# Side-chain choices for a minibinder against a DUF1285 protein

How can a helix settle against a surface that mixes oily side chains with polar groups? Covering the oily parts is usually favorable, but any polar group buried along the way needs a partner to replace the water it loses. This site on a bacterial DUF1285 domain-containing protein posed that problem across a helix, several strands and their loops.

Target sequence: MTEPEEKKDKFQPRIYIDKEGNWYQDGIPILHRWTYLYNNKLLRRDEEGRYYVDEGSGRVYVYVEDTPFVVKMIDKRQDGFFIILNDETEEKLDFNLLWMNDENIPYTRVKNGEFEARFSRPAYYEFTKYLKQEGDKFYIELDGNKYDLKAKK

Starting binder, a two-helix design of 65 residues: QPPEFTLLFLLLQLNLIYTIIVRFIDEAEKKGKISSEEAKFLKEILDEIFDYISEKFEEYFKKQQ

The predicted pose of the binder on its target:
């Protein structure tokens, strides 16, 4: 690390999202539900893949420890699985966007594939009730279809 | 007029006040000044008050078009 270089850091995130989906601004937890949900709704991604929130007063950059969203619940319905995210929104799980990490924790993409979401422990536990295994491979059967899950990242 | 007076800005100020009050409630519970049931009740009242304020802030900005 060179000291003579001018210290000019353009990326100074003021918001931190931990691996459980908790938000902090300048080290202050965002605990007020209305404020939390509103911030989640404003989350965006720039052309370089950096996260920010912006309502028109300028971008406030966000550091994301793992994923910007978290799957809090999963519910099996007649037409597939539905997930409930930490921002209290709901969407249908797309198995083509689902993967397992090295610790066999499920991840998916949400918001039309724009953002990653890690499964919480309760959502993971519920999901394993439908997960089937042949050797070291996992799959799901739904309506007579078999969906293979591959380890990724 | 301040630059970029927005709903997000007001909600973040509300959150700061909210976190301070929650901390006082939590500390009172930890010290045994109030019971866990009393702390839960105080937080429920706090949530109702702050939800009302947030709804009024949102209504104000919706009327601004």
């Amino acid at each position: 690390m060179t000291e003579p270089e001018e210290k000019k850091d353009k990326f100074q995130p003021r918001i931190y999202i931990d691996k459980e989906g908790n938000w902090y601004q300048d080290g202050i937890p965002i605990l007020h539900r209305w404020t939390y949900l509103y911030n989640n709704k404003l989350l965006r991604r720039d052309e370089e893949g950096r996260y920010y929130v912006d309502e028109g007063s300028g971008r406030v950059y966000v550091y994301v420890e793992d994923t910007p969203f978290v799957v809090k619940m999963i519910d099996k319905r007649q037409d597939g699985f539905f997930i409930i995210l930490n921002d209290e929104t709901e969407e249908k799980l797309d198995f083509n966007l689902l993967w397992m990490n090295d610790e066999n924790i499920p991840y998916t993409r949400v918001k039309n594939g724009e953002f990653e979401a890690r499964f919480s422990r309760p959502a993971y536990y519920e999901f394993t009730k439908y997960l089937k295994q042949e050797g070291d491979k996992f799959y799901i059967e739904l309506d007579g279809n078999k969906y293979d899950l591959k380890a990724k990242k | 007029q301040p630059p970029e007076f927005t709903l997000l800005f007001l909600l973040l100020q509300l959150n700061l006040i909210y976190t301070i009050i929650v901390r006082f409630i939590d500390e009172a519970e930890k010290k045994g000044k109030i019971s866990s049931e009393e702390a839960k009740f105080l937080k429920e009242i706090l949530d109702e008050i702050f939800d009302y304020i947030s709804e009024k802030f949102e209504e104000y900005f919706k009327k601004q078009q």

All structures and outcomes here were computed, and none was measured in an experiment. Each mutant was compared with the parent sequence, meaning the best design up to that point.

## D to P at position 51

Binder D51, in the second helix, only grazed target H32 and W34. With proline, predicted affinity fell sharply, and no reliable binding pose emerged. Proline lacks a backbone NH and probably disrupted the helix. The change was dropped.

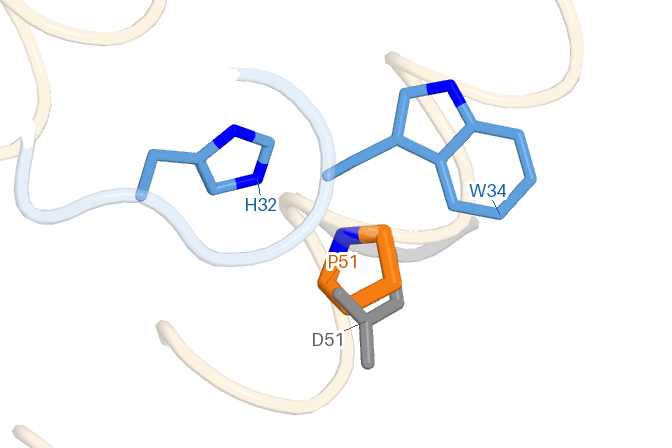
D to P at position 51 near target H32 and W34, with the old side chain in gray, the new one in orange and target residues in blue. These views use one predicted model apiece and draw its polar contacts as dashes; the description keeps to bonds found in a majority of the models.

## S to L at position 54

Binder S54 hydrogen-bonded to target H32 and lay against W34. Leucine made the modelled interaction much weaker, leaving no trustworthy pose. It could not make that bond and may have been too bulky for the gap, so serine stayed.

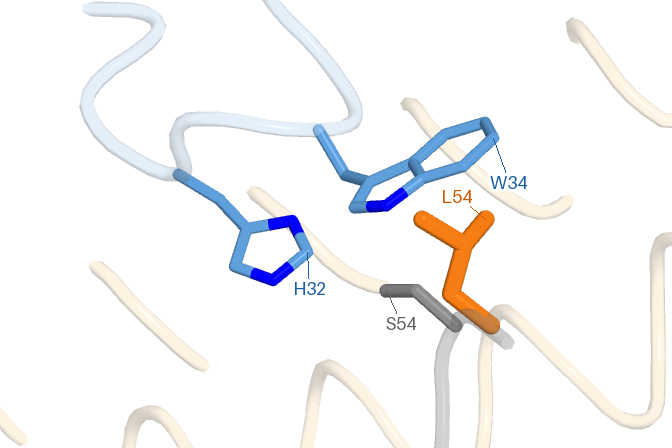
S to L at position 54, with target H32 and W34.

## E to T at position 4

In the binder's opening loop, E4 brushed target S57. Predicted affinity hardly moved with threonine, which was not kept. It found no lasting contact, and a new backbone hydrogen bond between binder L7 and target E55 brought no evident benefit.

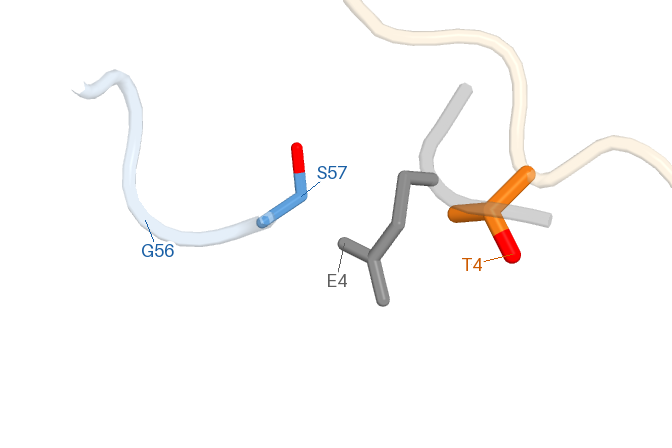
E to T at position 4, with target G56 and S57.

## L to M at position 11

Binder L11, in the first helix, rested on target W34, T35 and Y38, with a backbone hydrogen bond to T35. Methionine decreased predicted affinity and was rejected. It lost Y38 but held the other contacts. Its flexibility may have carried a cost that nothing new repaid.

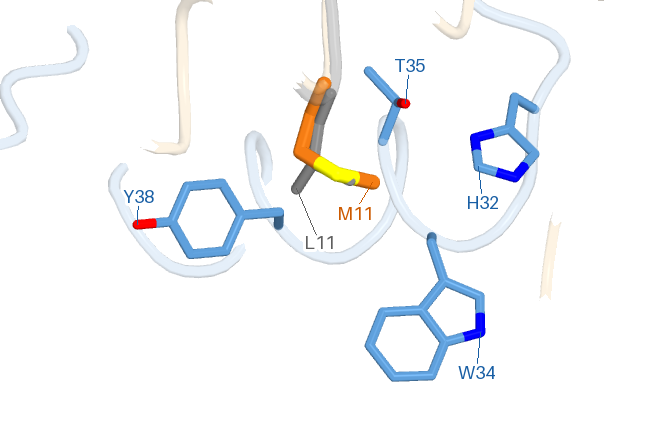
L to M at position 11, with target H32, W34, T35 and Y38.

## L to K at position 16

Binder L16 leaned on I28 in a target loop. The modelled interaction got stronger with lysine, and this mutant became the parent sequence. K16 still touched I28, perhaps using its carbon chain while leaving its charge in water. The bond between binder L7 and target E55 appeared too, but it had not helped the position 4 mutant, so the contacts left the gain unexplained.

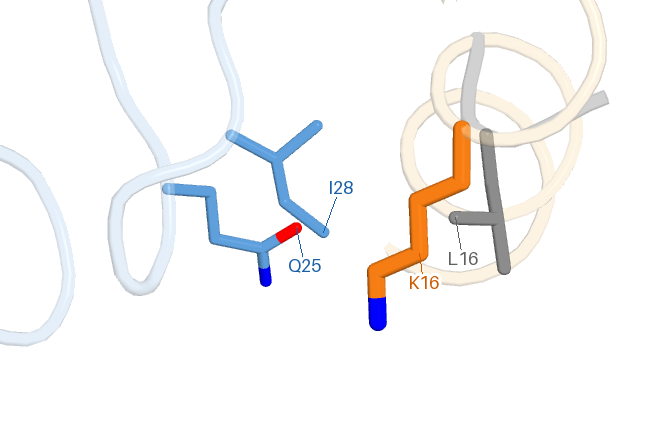
L to K at position 16, with target Q25 and I28.

## L to I at position 7

Binder L7 contacted target Y38 and made that backbone bond to target E55. Isoleucine left predicted affinity about level and was not adopted. Both contacts survived, suggesting that either shape fitted, although binder T19 slipped off target L31.

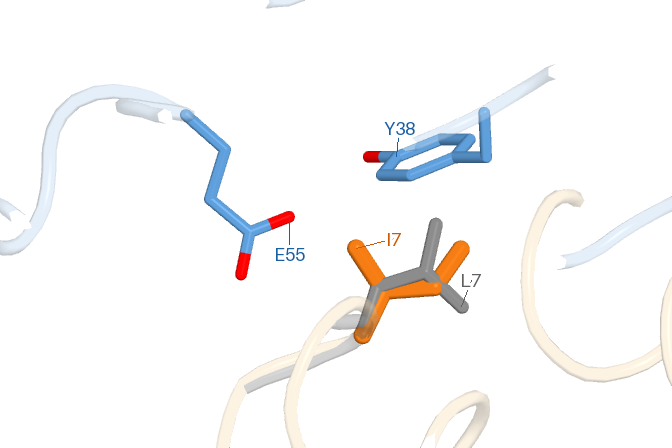
L to I at position 7, with target Y38 and E55.

## E to V at position 58

Binder E58 lay against target W34. With valine the modelled interaction was essentially unchanged, so glutamate remained. Valine also reached W34, suggesting that the charge was dispensable here. Elsewhere, binder L8 traded target Y38 for V60, and both L7 and L8 lost their backbone bonds to target E55.

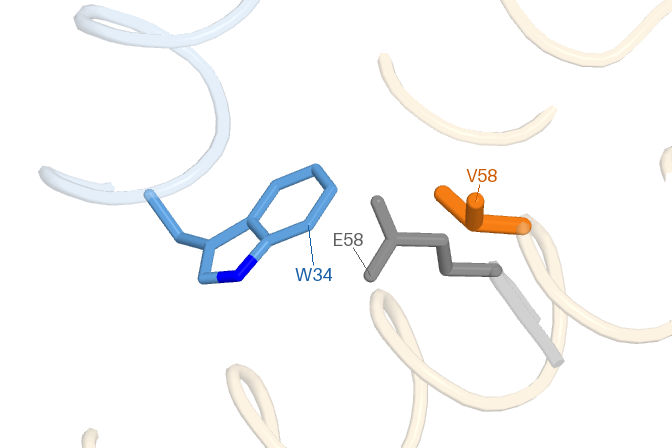
E to V at position 58, with target W34.

## T to V at position 19

In the parent sequence, T19 touched target I28, P29 and L31 and hydrogen-bonded to the P29 backbone. Predicted affinity increased with valine, which was carried forward. V19 gave up the bond but kept all three neighbors. A methyl group probably suited this oily patch better than a hydroxyl that was costly to strip of water.

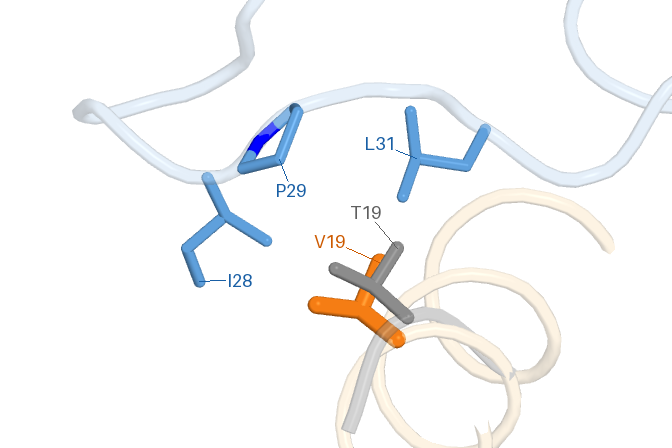
T to V at position 19, with target I28, P29 and L31.

## Y to M at position 18

Binder Y18 covered target L31 and H32. Methionine weakened the modelled interaction and was discarded. It reached the same residues, but binder N15 stopped packing against target H32 and T35. The rigid ring may have helped seat this stretch of helix.

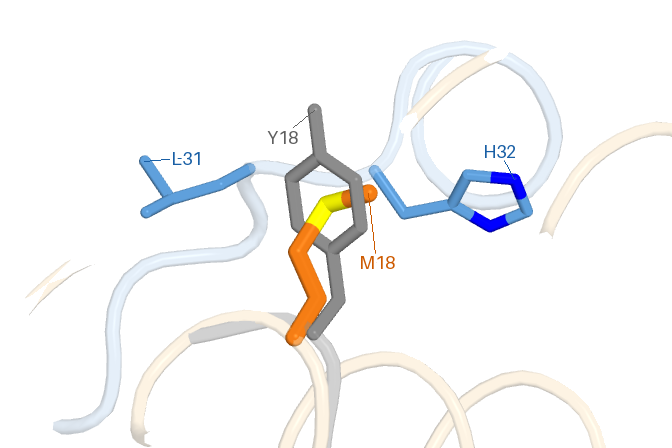
Y to M at position 18, with target L31 and H32.

## L to E at position 11

Binder L11 still spanned target W34, T35 and Y38. Glutamate gave about the same predicted affinity, and leucine was retained. Like methionine, E11 lost Y38, so that loss alone could not explain methionine's result. Glutamate added a side-chain hydrogen bond to T35, and binder T6 gained contact with target E55, either of which may have compensated.

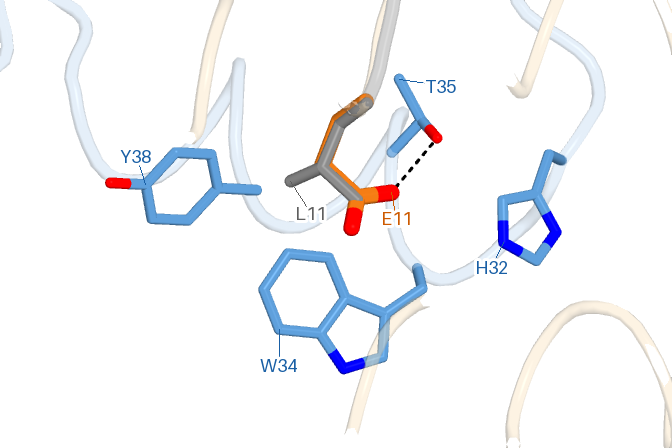
L to E at position 11, with target H32, W34, T35 and Y38.

## L to F at position 8

Binder L8 sat against target Y38 and E55, bonding to the latter through the backbone. Phenylalanine made no clear difference to the modelled interaction and was set aside. The ring left Y38, kept E55 and reached target P13, N39, V53 and V60, while binder L12 also met P13. Wider coverage alone apparently offered little.

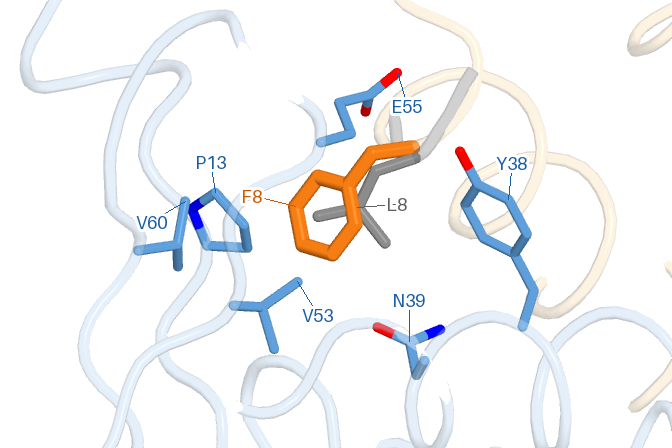
L to F at position 8, with the old binder laid onto the new pose beside target P13, Y38, N39, V53, E55 and V60.

## N to K at position 15

Binder N15 hydrogen-bonded to the backbone of target P29, L31 and H32, and nestled against I30, H32 and T35. Predicted affinity dropped steeply with lysine, and no dependable pose was found. A long, charged chain probably could not replace a compact amide that both donates and accepts hydrogen bonds. Asparagine stayed.

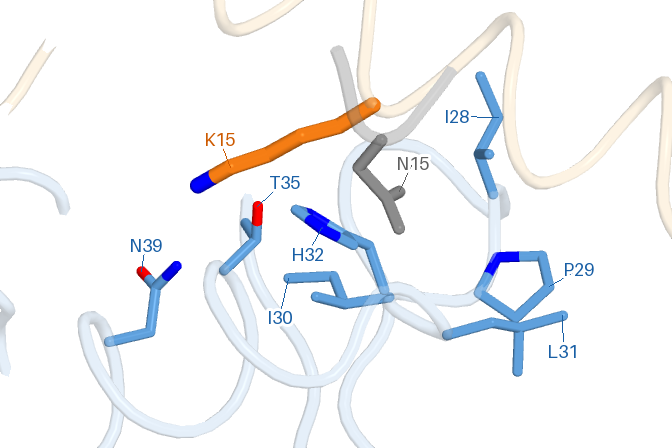
N to K at position 15, with the mutant laid onto the earlier design's pose beside target I28, P29, I30, L31, H32, T35 and N39.

## N to L at position 15

This change replaced the same loop-bonding asparagine with a nonpolar residue of similar size. The modelled interaction became far weaker, again without a credible pose, and the mutant was dropped. Together, the two results suggested that the target loop needed the amide's hydrogen bonds, beyond a side chain that filled the space.

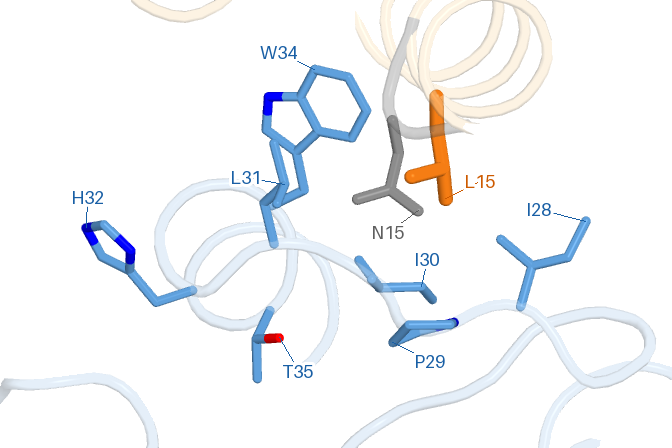
N to L at position 15, with target I28, P29, I30, L31, H32, W34 and T35.

## L to R at position 8

Binder L8 still held its contacts with target Y38 and E55. Arginine increased predicted affinity, giving a new parent sequence. R8 hydrogen-bonded to target Q25 and N39, packed against Y38, N39 and V53, and preserved the backbone bond to E55. Its long chain likely covered the nonpolar surface while delivering a polar tip to partners beyond.

Other binder residues shifted and may have contributed. L12 moved from target Q25 to I30, V19 left I28, D51 settled against W34, and E58 hydrogen-bonded to W34.

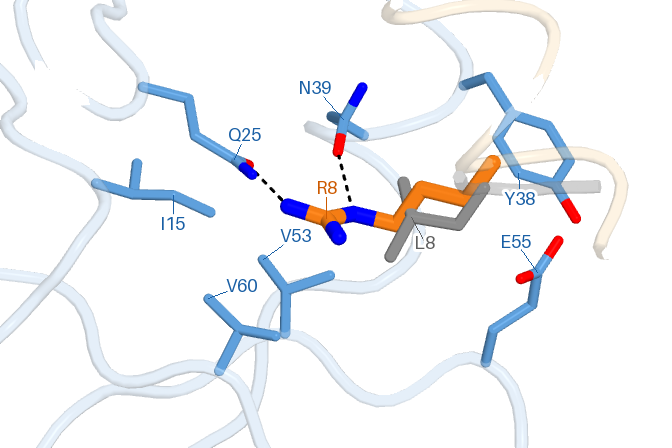
L to R at position 8, with target I15, Q25, Y38, N39, V53, E55 and V60.

## R to I at position 23

Binder R23 only skimmed target P29. The modelled interaction was about as strong with isoleucine, which was not carried forward. It made no persistent contact, as expected at the edge of an interface.

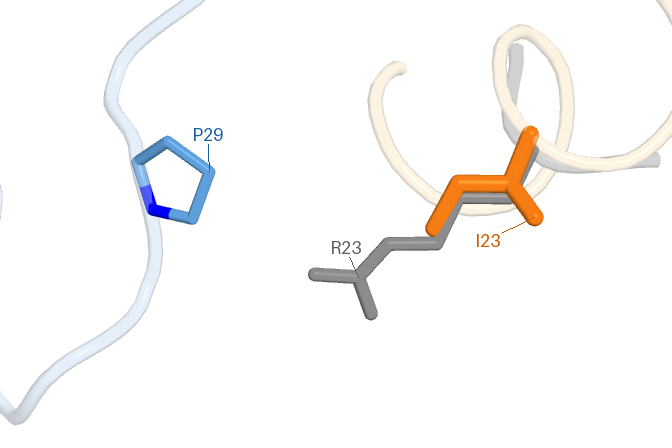
R to I at position 23, with target P29.

## R to V at position 8

Binder R8 bridged target Q25 and N39 while lying on Y38 and V53. With valine, predicted affinity decreased, so arginine stayed. V8 touched target Y38, V53 and E55 and kept the backbone bond, but the missing bonds to Q25 and N39 were a likely cost. Among other shifts, binder E58 lost its hydrogen bond to target W34.

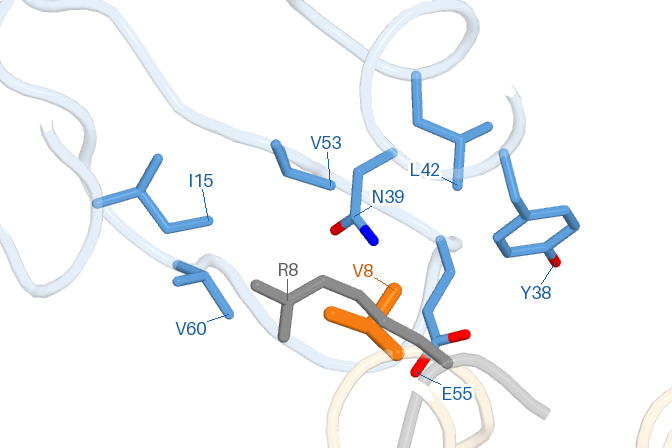
R to V at position 8, with target I15, Y38, N39, L42, V53, E55 and V60.

## R to Y at position 8

Here tyrosine replaced the arginine that linked target Q25 and N39. The modelled interaction got weaker, and the parent sequence stood. Y8 packed broadly and hydrogen-bonded to N39, but made neither the Q25 bond nor the backbone bond to target E55. Binder T6 also lost its bond to that glutamate, and L11 stopped packing on target T35. Of the residues tried here, only arginine bonded to both Q25 and N39, which may explain its advantage.

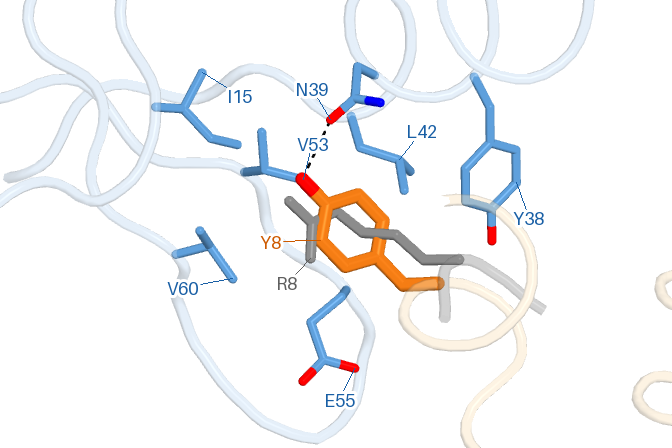
R to Y at position 8, with target I15, Y38, N39, L42, V53, E55 and V60.

## The resulting design

The best design combined L to K at position 16, T to V at position 19 and L to R at position 8. Its predicted affinity was far higher than the starting binder's, and its interface was modelled with confidence.

Final sequence: QPPEFTLRFLLLQLNKIYVIIVRFIDEAEKKGKISSEEAKFLKEILDEIFDYISEKFEEYFKKQQ

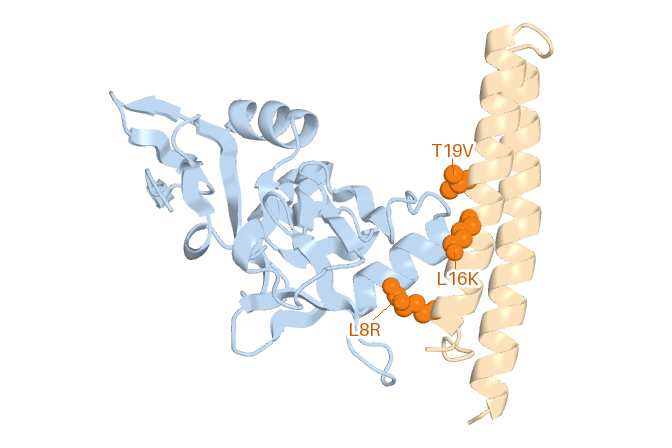
The final complex, with the target in pale blue, the binder in pale orange and the side chains that differ from the start as orange spheres.

## What this target wants from a binder

The predictions favored a binder built around N15, whose amide matched the target's loop backbone from P29 to H32. Beside it, they favored aromatic Y18 over target L31 and H32, and small, nonpolar V19 against P29 and L31. Position 8 did best with a long side chain able to hydrogen-bond to both target Q25 and N39, and position 16 with lysine over leucine. Leucine or glutamate suited position 11, while the changes tried at positions 4, 7, 23 and 58 mattered little.

On the second helix, the predictions favored small, polar S54 near target H32 and W34. They argued most strongly against replacing N15, placing leucine at 54 or putting proline at 51, and also against methionine at 11 or 18.